The target was sporulation protein YqfC from a Syntrophomonadaceae bacterium.

Target sequence: MPRNPGDKIEKLMGDMLDLPKDLVLELPRLIIIGNKELYLQNHKGIIDYSHELIRINLVRGYLEVQGESLQIRTIIPDEITIAGKISGVKFIE

Starting nanobody, numbered sequentially along the chain: DVQLVESGGGLVQPGGSLRLSCAASESISSDDIMAWYRQGPGEQRELVAVIQPDDKPIYADSVKGRFTISRDNAKNMVYLLMSNLRPEDTAVYYCNRETKEPWGQGTQVTVSS

In silico complex, binder last:
């Protein structure tokens, strides 16, 4: 089932009340600002990087980001920021 | 804070090669994410190459097949081997760990006849 940013934010707030914190901290967390910026936390490294397609490993499967003029702005052990014109985001298992 | 000092830039003709070096003030671990970025005139800084904890390199499309990132943890060095250089590769090149501020001064690469 696909997730969108509004549902994810609401789920994270609910999860802080109902679920163990260590489970929440291990899940990938995805925040998308418009169709221009994407922040991914708890990634497992970069698989593919191009201006049209970025694939990032997750604890299960990978995240696929499609678009135009995509660039990775930041990469640290637990967070990747992608900027560009985003046309699609898919979780693939 | 890790201090990173970039070197090895210069003026080179199209089709030429350069090896950039990045000296770290602290030990570089296999767990570190090290990267090279570049910033051309009037452009935003862009990621060029990254070396991940499993030593898997990832490259921007514009440099795939021409650039090679590597590291030597015993020497606290990160390298960017650039070959078949093009005028559009002209930029200040920065080495960085975990996209941390402050950035170093960088090393200028100019590709021109």
């Amino acid at each position: 089932m696909p997730r969108n940013p509004g549902d994810k934010i609401e789920k994270l707030m609910g999860d802080m009340l109902d679920l163990p914190k260590d489970l929440v901290l291990e899940l990938p967390r995805l925040i998308i600002i418009g169709n221009k910026e994407l922040y991914l936390q708890n990634h497992k490294g970069i698989i593919d990087y191009s201006h049209e397609l970025i694939r990032i490993n997750l604890v299960r499967g990978y995240l696929e980001v499609q678009g135009e003029s995509l660039q990775i702005r930041t990469i640290i052990p637990d967070e990747i920021t992608i900027a560009g014109k985003i046309s699609g985001v898919k979780f693939i298992e | 804070d890790v201090q990173l000092v970039e070197s090895g830039g210069g003026l080179v003709q199209p089709g030429g090669s350069l090896r950039l070096s990045c000296a770290a003030s602290e030990s570089i671990s296999s767990d570190d994410i090290m990267a090279w970025y570049r910033q051309g005139p009037g452009e935003q800084r862009e990621l060029v190459a990254v070396i991940q904890p499993d030593d898997k390199p990832i490259y921007a499309d514009s440099v795939k097949g021409r650039f090679t990132i590597s590291r030597d943890n015993a020497k606290n060095m990160v390298y960017l081997l650039m070959s078949n250089l093009r005028p559009e590769d002209t930029a200040v090149y920065y080495c960085n760990r975990e996209t941390k501020e402050p950035w170093g001064q960088g090393t200028q690469v100019t590709v021109s006849s």

All structures and effects of sequence changes described here were predicted by a model, not measured.

## Candidate 1

The binder received V50->Y in CDR2 and E98->I in CDR3. The starting design had no reliable placement on the target, so neither old residue had assignable contacts. The candidate ranked worse and was dropped. Its own placement was also uncertain, leaving the decline unexplained.

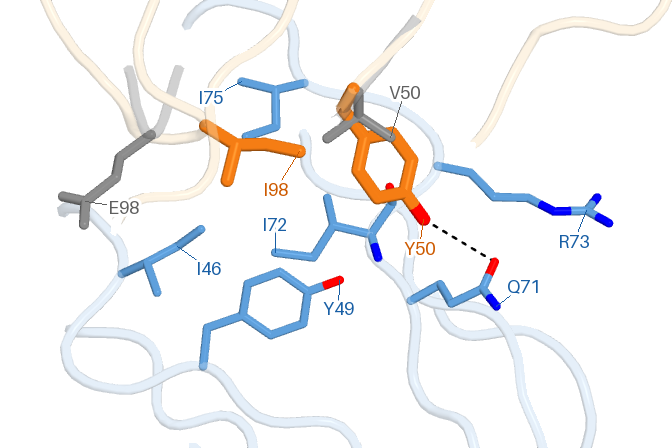
V50->Y and E98->I, with old side chains in gray, new ones in orange, and target residues including I46, Y49 and I75 in blue. The close-ups each come from a single predicted structure, whose polar contacts are dashed; some don't hold up in repeat predictions, and the text doesn't count them.

## Candidate 2

I33->L in CDR1 and K56->R in CDR2 were made on the same unplaced parent. Computed binding stayed about level, and neither was kept. The model did settle on a pose, with L33 against target I75 and R56 hydrogen-bonded to the backbone of target I46, but these contacts brought no clear advantage.

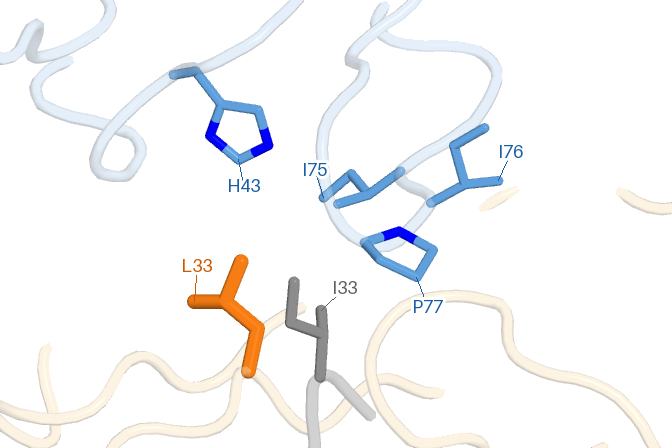
I33->L with target H43, I75, I76 and P77.

## Candidate 3

Two conservative replacements followed, I58->V in CDR2 and K100->R in CDR3, again with the old contacts unknown. This candidate scored above the start and became the parent. V58 lay against target I46, I47 and D48, while R100 found no lasting partner. The shorter valine may have suited that largely nonpolar patch, but neither replacement was tested alone.

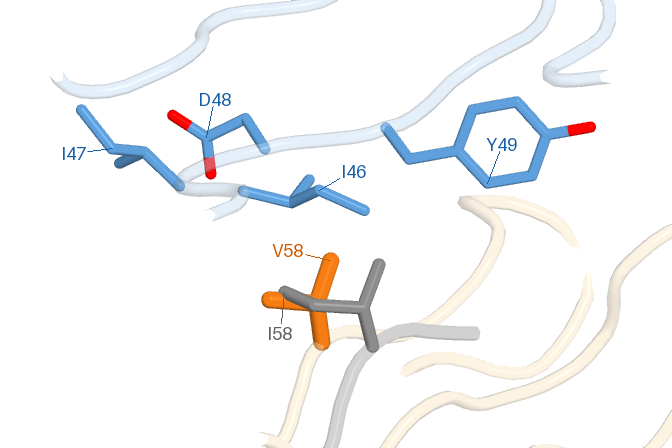
I58->V with target I46, I47, D48 and Y49.

## Candidate 4

E98->Q removed the charge from a CDR3 side chain resting on target P77. The ranking hardly moved, and the parent stayed. Q98 leaned on the same proline, suggesting that charge mattered little here.

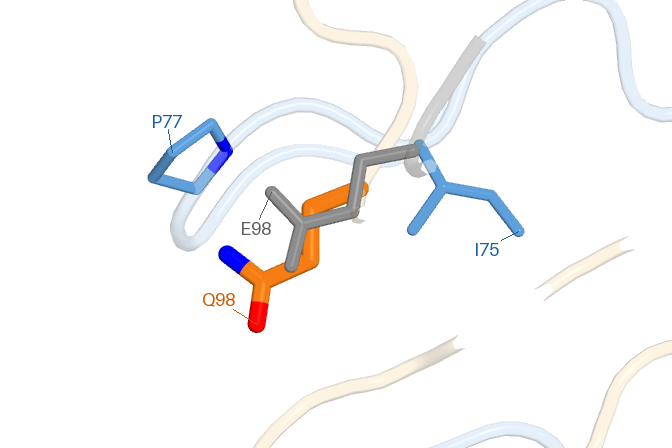
E98->Q with target I75 and P77.

## Candidate 5

Q52->L and V58->F both altered CDR2. Q52 had touched target G45 and I46 and hydrogen-bonded to the I46 backbone, while V58 had covered target I46 through D48. Computed binding fell sharply, and the pair was rejected. No dependable pose remained. Leucine cannot make glutamine's side-chain hydrogen bond, and phenylalanine may have been too bulky, so either could have been responsible.

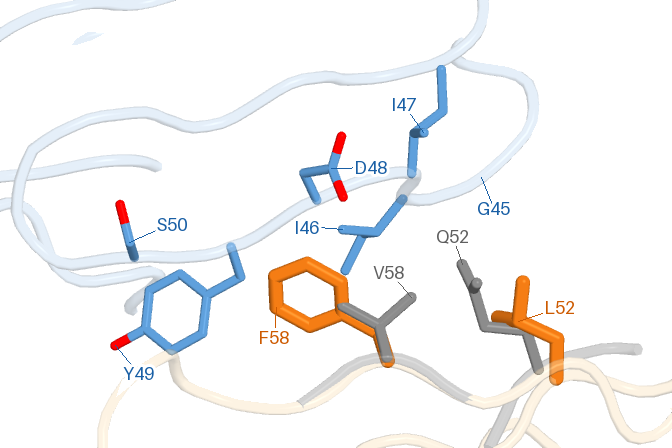
Q52->L and V58->F with target residues G45 through S50.

## Candidate 6

E98->D shortened the side chain on target P77. Beside it, T99->R replaced a residue that touched target T74 and hydrogen-bonded to the backbone of target I75. By the model, the candidate was less likely to bind, and it was set aside. It could not be placed reliably, and a long arginine fitting poorly against the target strand was only one possible cause.

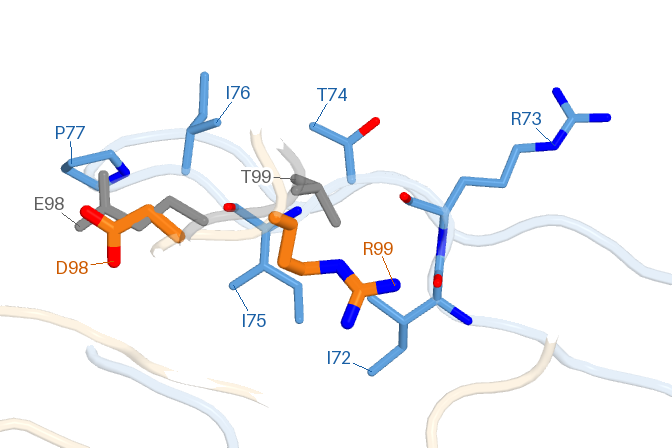
E98->D and T99->R with target residues I72 through P77.

## Candidate 7

E98->G removed the side chain resting on target P77 altogether. The candidate ranked far better and became the parent. G98 only grazed target I75, I76 and P77, but the binder's framework gained contacts: Y37 met target T74 and hydrogen-bonded to the backbone of target I75, and E46 moved its hydrogen bond from target H51 to Q71. Binder V58 let go of target I47 and D48. Glycine's small size or backbone freedom probably allowed the nanobody to settle differently against the target strands.

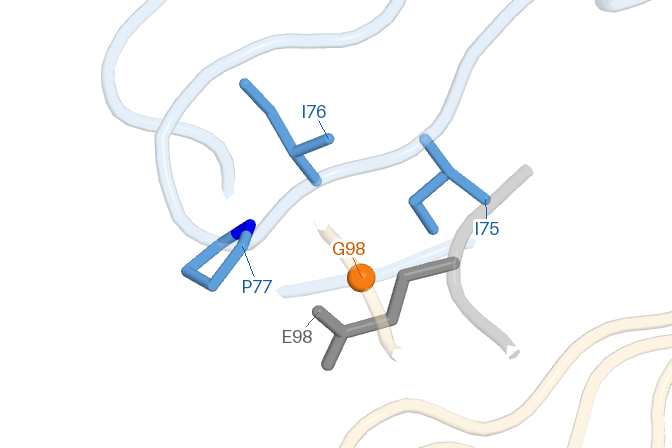
E98->G with target I75, I76 and P77.

## Candidate 8

G98->L put a branched hydrophobic side chain where glycine had skimmed target I75, I76 and P77. It was predicted to destabilize the complex greatly and was discarded. The model no longer found a clear pose. Although the nearby target residues were nonpolar, space or flexibility apparently counted for more than added hydrophobic surface.

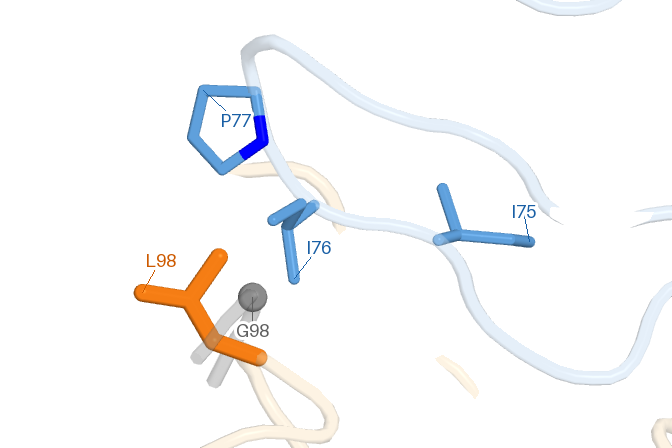
G98->L with target I75, I76 and P77.

## Candidate 9

R100->Q changed a CDR3 arginine that, in the current parent, lay against target I76 and formed a salt bridge with target E79. Computed binding dropped steeply, so arginine stayed. Q100 merely brushed target R73, binder Y37 lost its hold on target T74 and I75, and binder E46 lost its hydrogen bond to target Q71. The long, charged side chain seemed to anchor a pose on which the framework contacts also depended.

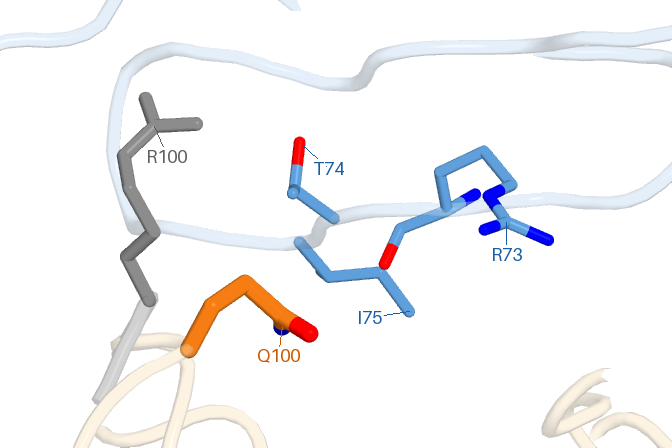
R100->Q with target R73, T74 and I75.

## Candidate 10

G98->M and R100->S replaced both the glycine near target I75 through P77 and the arginine paired with target E79. The result scored far below the parent and was not kept. Its pose was unresolved, but the decline agreed with the single replacements: methionine added bulk, and serine could not form the salt bridge.

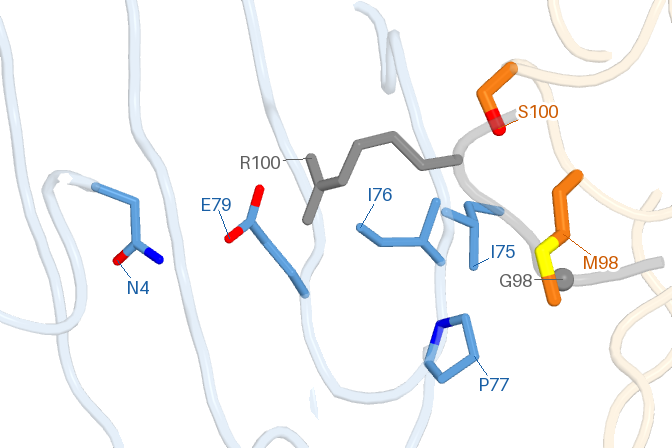
G98->M and R100->S with target residues including I76, P77 and E79.

## Candidate 11

Y59->W in CDR2 and T99->P in CDR3 changed residues in light contact with target Y49 and I76, respectively. The model judged binding much less likely, and the parent stood. W59 still only grazed target Y49, and P99 met target T74, while binder Y37 lost its contacts with target T74 and I75. Proline may have constrained CDR3 unfavorably, though its effect was not isolated.

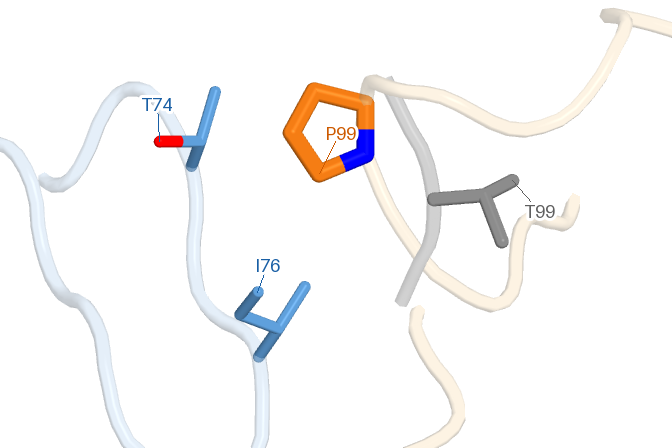
T99->P with target T74 and I76.

## Candidate 12

Y59->L was paired with G98->Y, at positions that had skimmed target Y49 and target I75 through P77, respectively. This candidate ranked far worse and was dropped. L59 remained peripheral, Y98 pressed on target I75, I76 and P77, and binder T99 gained hydrogen bonds to the backbone of target I75. However, binder I33 lost target I76 and P77, and binder Y37 lost target T74. The new ring probably made its contacts at the expense of more useful ones.

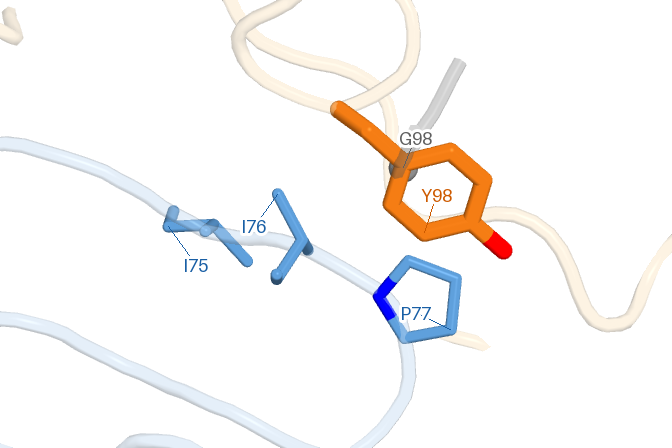
G98->Y with target I75, I76 and P77.

## Candidate 13

Y59->D exchanged the aromatic ring at the edge of target Y49 for a small acid. Computed binding was essentially unchanged, and tyrosine was retained. D59 made similarly faint contact. This tolerance pointed toward T99->P and G98->Y as the causes of the preceding two declines, without proving it.

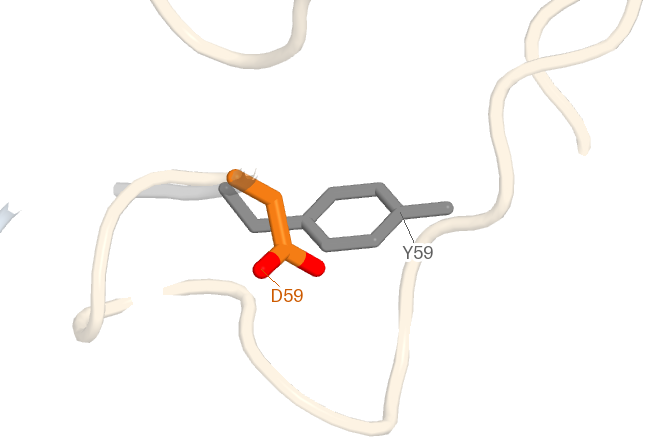
Y59->D, with no target residue near enough to be drawn.

## Candidate 14

N96->V altered a CDR3 residue that scarcely reached target I75. The replacement was predicted to destabilize the complex strongly and was rejected. V96 had no persistent target contact. Binder Y37 left target T74 and I75 for a hydrogen bond to the backbone of target I72, and binder I33 lost target P77. Asparagine may therefore have acted indirectly, supporting the shape of the binding surface.

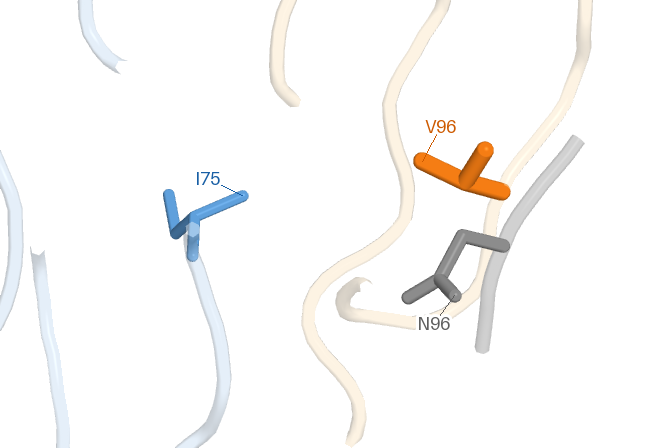
N96->V with target I75.

## Candidate 15

I33->P replaced the CDR1 residue spanning target I75, I76 and P77, while V50->I enlarged a CDR2 residue just touching target I46 and I75. The pair scored far below the parent and was abandoned. I50 packed more fully against both its neighbors, but P33 kept only target I75, and the backbone hydrogen bond between binder L47 and target I72 disappeared. Lost coverage at position 33 or crowding at position 50 could each have shifted the framework.

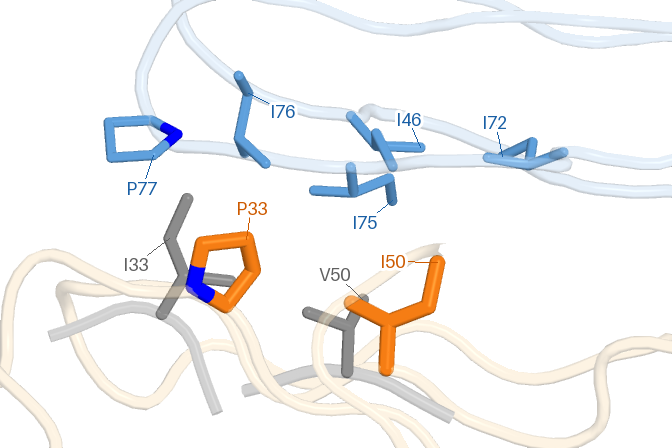
I33->P and V50->I with target I46, I72, I75, I76 and P77.

## Candidate 16

Y59->L, on the fringe of target Y49, accompanied R100->T, which removed the arginine engaging target I76 and E79. Computed binding went down heavily, and neither was kept. L59 stayed marginal, T100 had no stable partner, and framework hydrogen bonds to target Q71 and I72 were lost. Given the result of R100->Q, the missing arginine was the likelier cause.

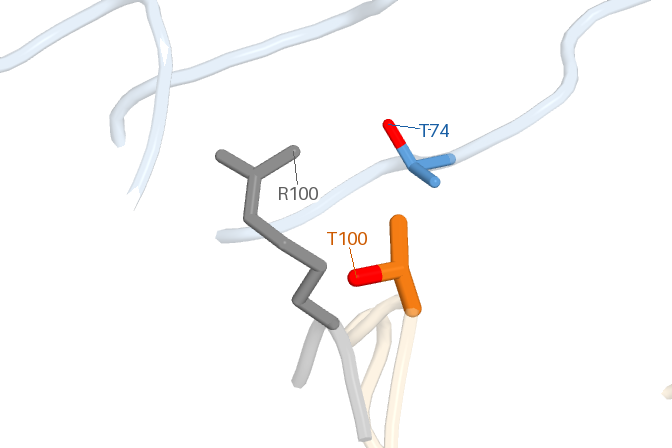
R100->T with target T74.

## Candidate 17

D54->N and P57->I changed two CDR2 residues that had no consistent contact with the target. The candidate ranked better and became the parent. Neither new residue made steady contact, so the interface did not explain the gain. Removing a negative charge or freeing the backbone from proline might have helped, but the two were not separated.

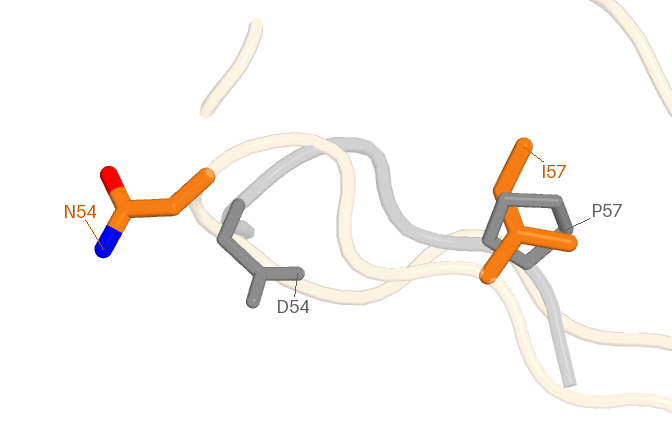
D54->N and P57->I, with no target residue near enough to be drawn.

## The resulting design

Candidate 17 was the best overall and ranked far better than the start. It carried D54->N, P57->I, I58->V, E98->G and K100->R, and its interface was predicted with confidence.

Final sequence: DVQLVESGGGLVQPGGSLRLSCAASESISSDDIMAWYRQGPGEQRELVAVIQPNDKIVYADSVKGRFTISRDNAKNMVYLLMSNLRPEDTAVYYCNRGTREPWGQGTQVTVSS

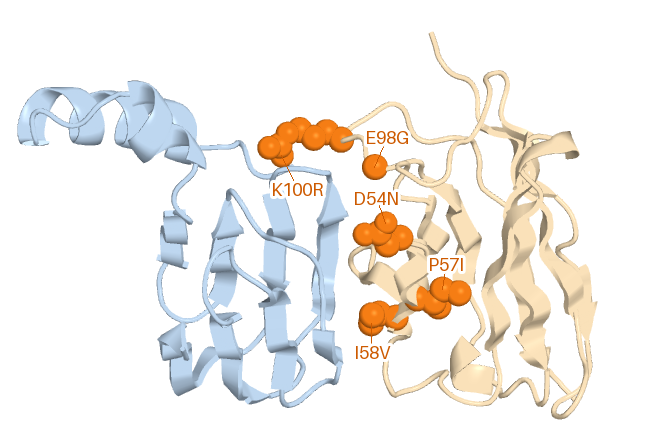
The whole final complex, with the target in pale blue, the binder in pale orange and side chains that differ from the start as orange spheres.

The predictions favored a binder that covered target I75 through P77 with the nonpolar I33 and reached target I76 and E79 with the long, positive R100. The framework held the adjoining stretch: Y37 hydrogen-bonded to the backbone of target I75, Q44 lay on target R73, E46 hydrogen-bonded to target Q71, and L47 paired its backbone with that of target I72. At target I46, the favored side chains were a hydrogen-bonding Q52 and a compact, nonpolar V58, while binder A60 and D61 met target Y49 and S50.

The clearest predicted preferences, each supported by a single replacement, were for glycine at binder position 98, arginine at 100 and asparagine at 96, whereas position 59 appeared tolerant. The model argued against bulk at 98 and neutral residues at 100. Less certainly, because they came in pairs, it disfavored proline at 33 or 99, leucine at 52 and larger side chains at 50 or 58. Extra local packing brought no predicted benefit when the framework lost contacts along the target strand.